Designing a minibinder against a Strongyloidea peptidase M13 domain

The target is a peptidase M13 N-terminal domain-containing protein from Strongyloidea nematodes, and the sequence used may be a single domain of it. The site spans several helices and adjoining loops, mixing hydrophobic and charged side chains.

Target sequence: MGIARRDYGADSFFQIYIYADAKNTTRNTLFVDQASLSLGRGARDYYLNVSMFTNHMNAYKKYFLEVVKILVEDAKIARSVDSIETSIDAVIVFEKKLAKIIVPEDERRNSTRLYNKKVIADLYHFMDDIDWIAYFRLIAPSEMVDMFDNGTEIIVAEIDFLQKVMLL

Starting binder, with 85 residues and three helices: RRFSEFDYQVLRIAAERSPFFQRRIAKAILRGDPRKAEALRHASKLLSRVLLAFLLPGGDEDERVRDARKVFRRFQERIERFLRR

Predicted starting complex, target first:
Amino acid sequence: MGIARRDYGADSFFQIYIYADAKNTTRNTLFVDQASLSLGRGARDYYLNVSMFTNHMNAYKKYFLEVVKILVEDAKIARSVDSIETSIDAVIVFEKKLAKIIVPEDERRNSTRLYNKKVIADLYHFMDDIDWIAYFRLIAPSEMVDMFDNGTEIIVAEIDFLQKVMLL
Amino acid sequence: RRFSEFDYQVLRIAAERSPFFQRRIAKAILRGDPRKAEALRHASKLLSRVLLAFLLPGGDEDERVRDARKVFRRFQERIERFLRR
Repeated sequence: MGIARRDYGADSFFQIYIYADAKNTTRNTLFVDQASLSLGRGARDYYLNVSMFTNHMNAYKKYFLEVVKILVEDAKIARSVDSIETSIDAVIVFEKKLAKIIVPEDERRNSTRLYNKKVIADLYHFMDDIDWIAYFRLIAPSEMVDMFDNGTEIIVAEIDFLQKVMLL
Repeated sequence: RRFSEFDYQVLRIAAERSPFFQRRIAKAILRGDPRKAEALRHASKLLSRVLLAFLLPGGDEDERVRDARKVFRRFQERIERFLRR
């Protein structure tokens, strides 16, 4: 089943996508999974071992700053360079916190932790700051909006991460 | 612990971003252009962090949302120009 993954969520805090059910590959199921880092799956150590990867993080910050400067100019937003840099530093601090709680890819081979069959109602127990039905209906394609209720089956990966990210 | 109006606006912005990139990534895959698809995936991640730079605490919440939306529109325009070449 070569079904392409469809990403529907805010990947700053967690990922939501539709993908084949590993234990029933004839159907697609909604997944709630841990966040991704901007620099990619292999870059977790760049965020955590600052002394070793200073040059990588400086290059990332420089790139990030240049992109934001261009967009601020395009949008005609009145912001000083110092204000922009402060905001970017805050994002990088957030990403470092995220990296501390992200489960490294070489530890994600245990299918039991990656395959927690739940229903949407269960999300209200451990990620209770979000109105999940409203959120799923907001992000869903219009033809799928009516498919979401509290009894809809989902697969949750990395429950420990998801609880920790809600505390950041 | 409560879901504020600001939190709702943050999630709404994310909900607009995801379909924009997903449709364009799928199109690049169907046309057999994996490099363009990967560039779009990178751009989607970068945009999420760019938007976060405007939405993190520090200042008036309404202004933060407005600035984030302005930046989002300009990013979309640059993506659309990239895709037209």

All structures and binding effects here are computed estimates that only experiments could confirm. Each design makes substitutions in the best binder so far, called the working design, and is compared with it.

How does binding shift, if at all, with tryptophan in place of Ala14, methionine in place of Ala53 and aspartate in place of Phe54?

Prediction: It shifts sharply downward, and no reliable pose emerges. In the working design, Ala14 on helix 1 touches target Ala10. On helix 2, Ala53 meets target Ser87, while Phe54 rests against target Val68, Val72 and Arg79. Added bulk or a charge beside the valines could disturb the fit, but the effects cannot be separated.

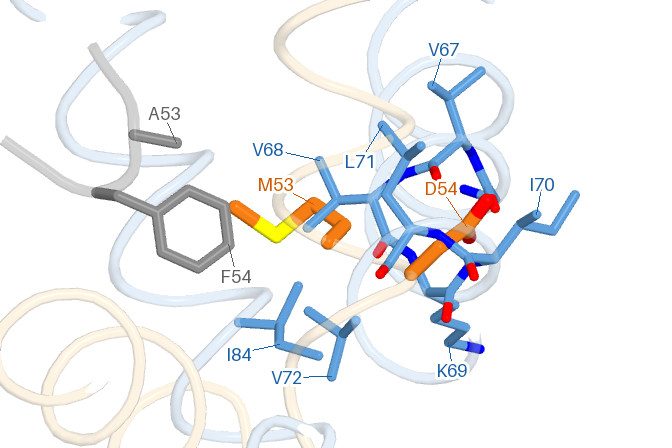
Met53 and Asp54 near target Val68, Leu71 and Val72, with the variant overlaid on the earlier pose; old side chains are gray, new ones orange and target residues blue. Only one of the repeated predictions is pictured each time, with dashes for its possible hydrogen bonds; a bond that most other predictions lack is treated as absent in the text.

Do lysine in place of Arg49 and leucines in place of Phe75 and Arg78 leave binding unchanged?

Prediction: No, binding goes down. On helix 2, Lys49 keeps arginine's salt bridge to target Asp11 but loses the one to Glu95, along with hydrogen bonds to Ser12 and Ser36. On helix 3, Leu75 only grazes target Leu71, where phenylalanine packed, and Leu78 cannot form arginine's salt bridge to target Asp74. Any of these losses might contribute.

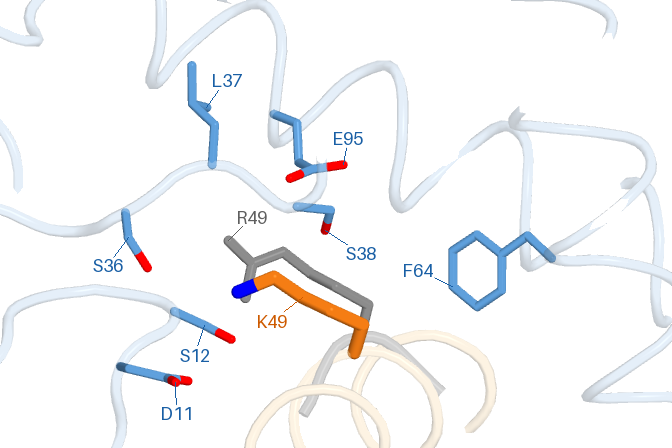
Lysine in place of Arg49, with target Asp11, Ser38, Phe64 and Glu95.

How does a design with glutamine in place of Phe3, isoleucine in place of Leu46 and serine in place of Arg78 fare against the target?

Prediction: It fares far worse. Phe3, in the opening loop, lies against target Asp129 and Ile130, whereas glutamine finds no stable partner. Ile46 on helix 2 only brushes target Tyr63 and Val67, where leucine packed, and Ser78 gives up the salt bridge to target Asp74. Separate parts of the interface loosen together, so no single substitution takes the blame.

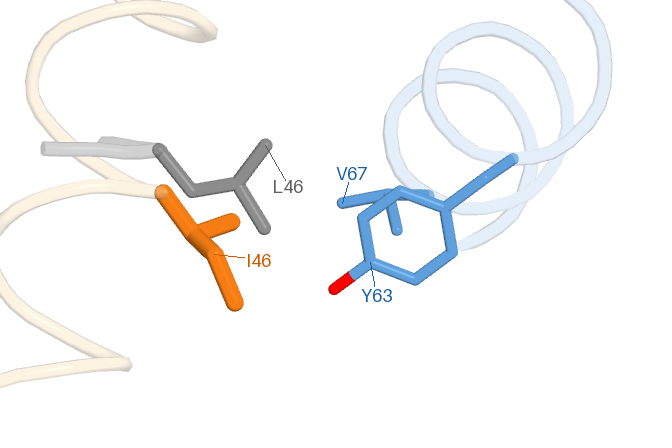
Isoleucine in place of Leu46, with target Tyr63 and Val67.

Do glutamate in place of Ala15, phenylalanine in place of Leu52 and leucine in place of Lys70 make a better or a worse binder?

Prediction: Neither; it stays comparable. Glu15 on helix 1 loses alanine's contact with target Leu138 and Ile139. Phe52 on helix 2 still meets target Val91 and Phe94, and Leu70 on helix 3 still meets target Ile77. The substitutions may be individually mild or may offset one another, and none is kept.

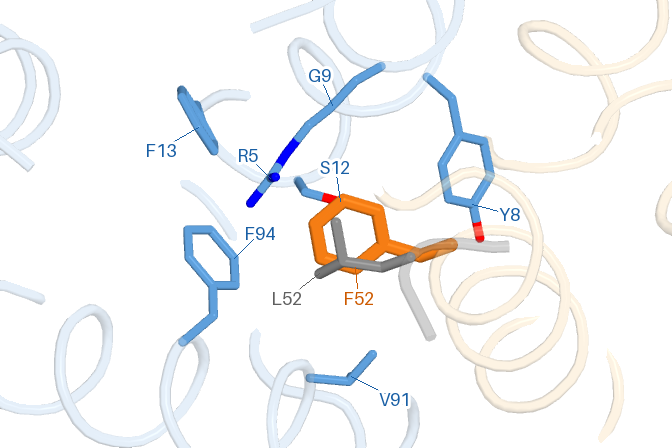
Phenylalanine in place of Leu52, with target Tyr8, Val91 and Phe94.

With arginine in place of Phe54, does the binder hold onto the target any differently?

Prediction: Yes, it loses much of its hold and has no dependable pose. Arginine would bring a positive charge to target Val68 and Val72, close to the target's own Arg79. That environment probably suits the uncharged phenyl ring much better.

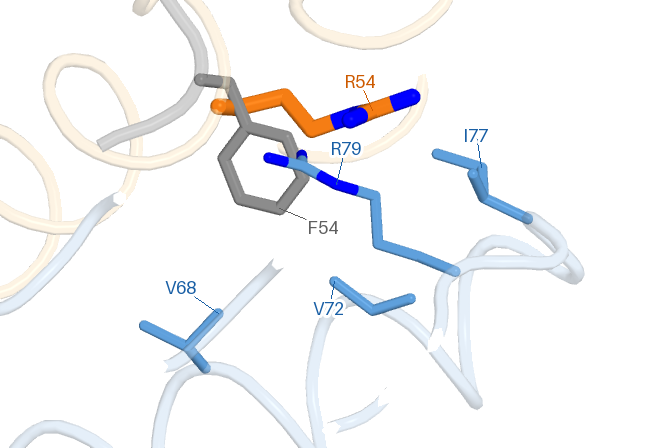
Arginine in place of Phe54, with target Val68, Val72, Ile77 and Arg79.

Which way does binding shift with asparagine in place of Arg1 and tyrosines in place of Gln22 and Arg74?

Prediction: It shifts steeply downward. Asn1 loses a faint contact with target Asp128 and Asp129. On helix 1, Tyr22 exchanges glutamine's hydrogen bonds to the backbone of target Arg5 and Asp7 for packing on target Tyr8. On helix 3, Tyr74 still engages target Asp74 and Ala75 and adds Leu71. The lost hydrogen bonds may matter, though that substitution is not tested alone.

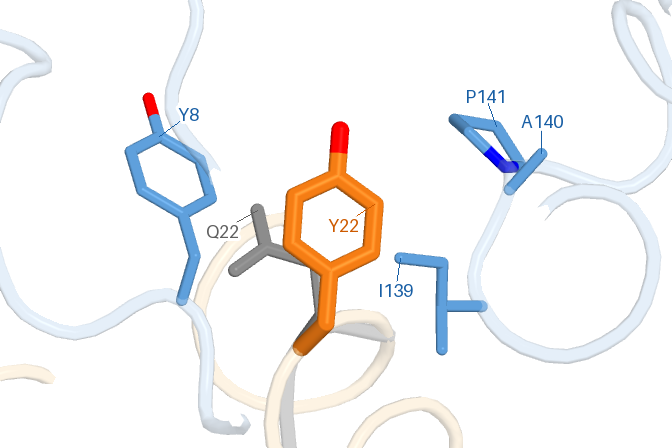
Tyrosine in place of Gln22 near target Tyr8 and Ile139, with the old binder overlaid on the new pose.

Does tyrosine in place of Phe54 leave binding unchanged?

Prediction: No, binding goes down. The ring still meets target Val72 and Arg79 but no longer packs on Val68. Even an added hydroxyl seems to fit poorly, consistent with a patch that prefers a nonpolar side chain.

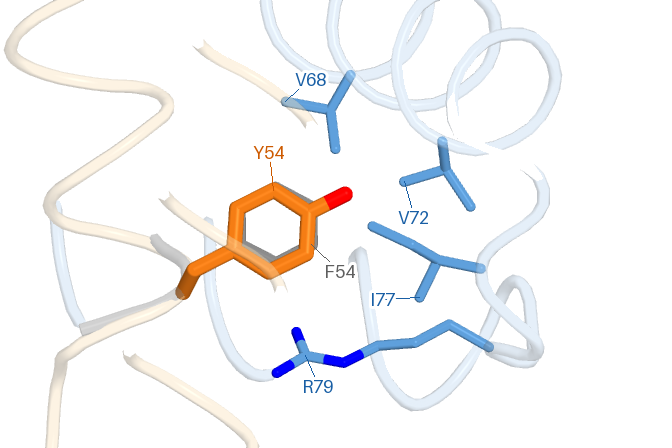
Tyrosine in place of Phe54, with target Val68, Val72 and Arg79.

How does proline in place of Phe75 fare against the working design?

Prediction: It fares much worse, with no trustworthy pose. Proline removes the ring that lies against target Leu71. It also lacks the backbone hydrogen that a helix needs, so it may distort helix 3.

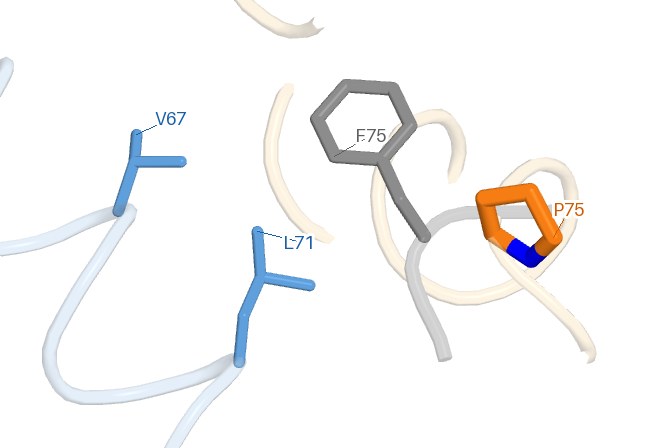
Proline in place of Phe75, with target Val67 and Leu71.

Does alanine in place of Leu11 make a better or a worse binder?

Prediction: A better binder, and it becomes the working design. This helix 1 position keeps its contact with target Tyr135, and the binder's Phe3 now reaches that tyrosine too. The smaller side chain may let the opening loop settle closer.

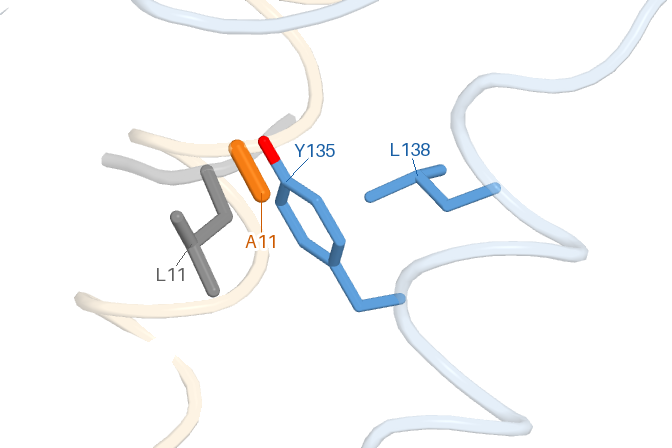
Alanine in place of Leu11, with target Tyr135 and Leu138.

If we swap in alanine in place of Arg49, does the binder hold on any differently?

Prediction: Not really; it holds about as before, and Arg49 stays. Alanine retains contact with target Phe64 but loses the Glu95 salt bridge, the Ser36 backbone hydrogen bond and packing on Val91. Those contacts appear dispensable, perhaps because burying a charge costs about what it returns. This cautions against blaming Lys49 for the earlier decline.

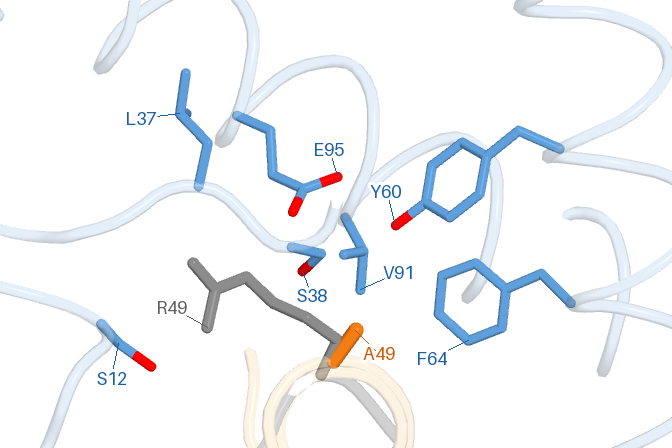
Alanine in place of Arg49, with target Phe64, Val91 and Glu95.

How does binding shift, if at all, with isoleucine in place of Phe75?

Prediction: It shifts downward. Isoleucine still packs on target Leu71, although the binder's Phe3 slips away from target Tyr135. Hydrophobicity alone seems insufficient here, and the broad ring may support helix 3 better.

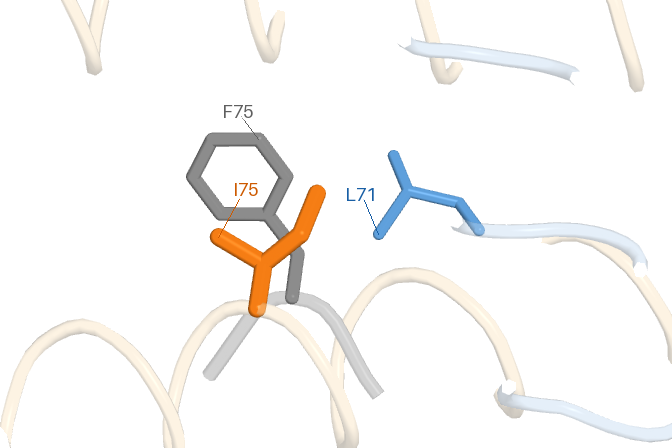
Isoleucine in place of Phe75, with target Leu71.

Does asparagine in place of Arg17 leave binding unchanged?

Prediction: No, binding goes down. On helix 1, a salt bridge to target Asp11 becomes a hydrogen bond. The shorter, neutral amide is probably a weaker partner for that carboxylate.

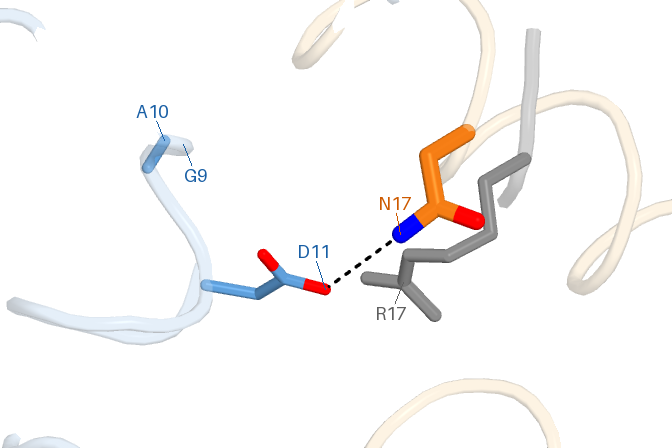
Asparagine in place of Arg17, with target Gly9, Ala10 and Asp11.

How does isoleucine in place of Tyr8 fare against the working design?

Prediction: It fares better and is carried forward. Both side chains reach from helix 1 to target Leu138, so the contacts do not explain the gain. A compact aliphatic group may simply fit that leucine better.

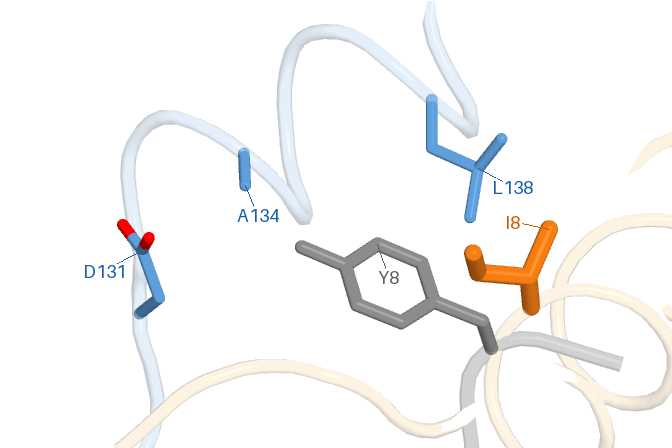
Isoleucine in place of Tyr8, with target Asp131, Ala134 and Leu138.

Do methionine in place of Phe3, phenylalanine in place of Leu46 and asparagine in place of Leu52 make a better or a worse binder?

Prediction: A better binder, and all three join the working design. Flexible Met3 trades target Ile130 for Leu138 while keeping Ala134 and Tyr135. Phe46 keeps target Tyr63 and Val67 and extends to the aromatic Tyr60 and Phe64. Asn52 leaves target Phe94, keeps Val91, meets Tyr8 and hydrogen-bonds to Ser12. Broader packing and the new polar contact could both help, but the credit belongs to the combination.

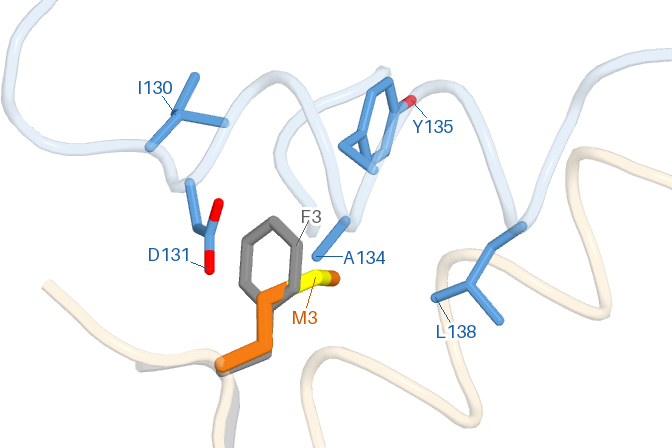
Methionine in place of Phe3, with target Ile130, Ala134, Tyr135 and Leu138.

With tyrosine in place of Val10, does the binder hold on any differently?

Prediction: Yes, it loses hold. On helix 1, tyrosine keeps valine's contact with target Gly9, adds Asp11 and hydrogen-bonds to Ser12. These gains do not explain the decline, though the bulky ring may crowd the region.

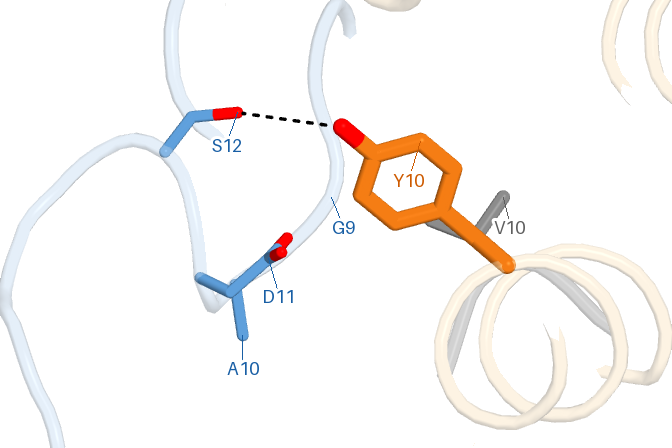
Tyrosine in place of Val10, with target Gly9, Asp11 and Ser12.

How does binding shift, if at all, with valine in place of Ala53?

Prediction: It stays about level, and Ala53 remains. Valine packs on target Phe64, Ser87 and Ile88, but the backbone hydrogen bond to Ser87 disappears. The two effects may cancel.

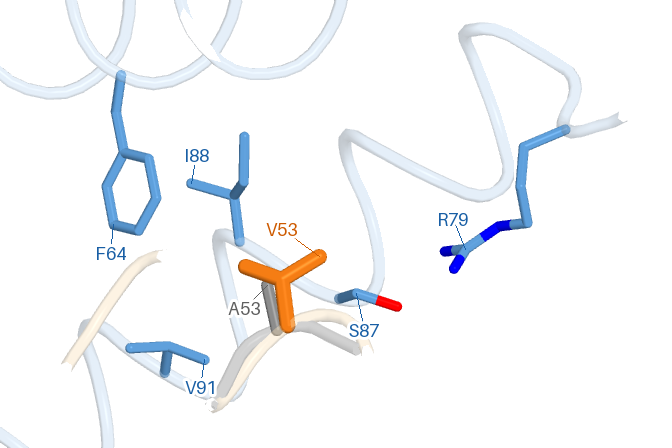
Valine in place of Ala53, with target Phe64, Ser87 and Ile88.

The best design overall carries Met3, Ile8, Ala11, Phe46 and Asn52. It has a confidently modelled interface and is predicted to bind far better than the starting binder.

Final sequence: RRMSEFDIQVARIAAERSPFFQRRIAKAILRGDPRKAEALRHASKFLSRVLNAFLLPGGDEDERVRDARKVFRRFQERIERFLRR

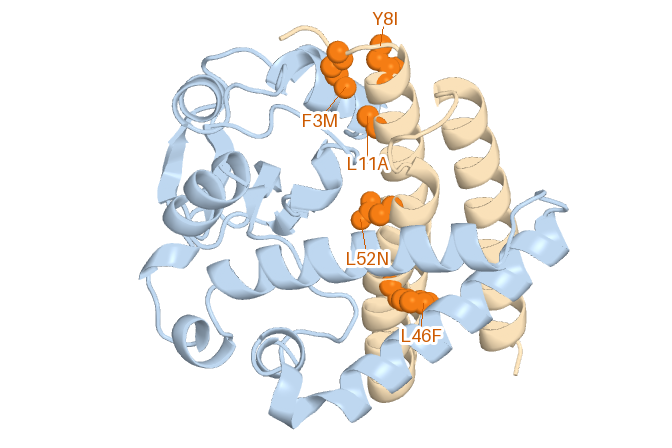
The final complex, with the target pale blue, the binder pale orange and side chains that differ from the start as orange spheres.

For this target, the predictions favor phenylalanine at binder position 54, against target Val68 and Val72, and at 75, against target Leu71. They favor arginine at 17 for target Asp11, alanine at 11 beside target Tyr135 and isoleucine at 8 beside target Leu138. Met3, Phe46 and Asn52 are favored as a set, with Phe46 covering the target's aromatic patch. Position 49 tolerates alanine, and 53 tolerates valine. The predictions argue against charge or a hydroxyl at 54, proline or isoleucine at 75, asparagine at 17 and tyrosine at 10, even though that tyrosine adds contacts.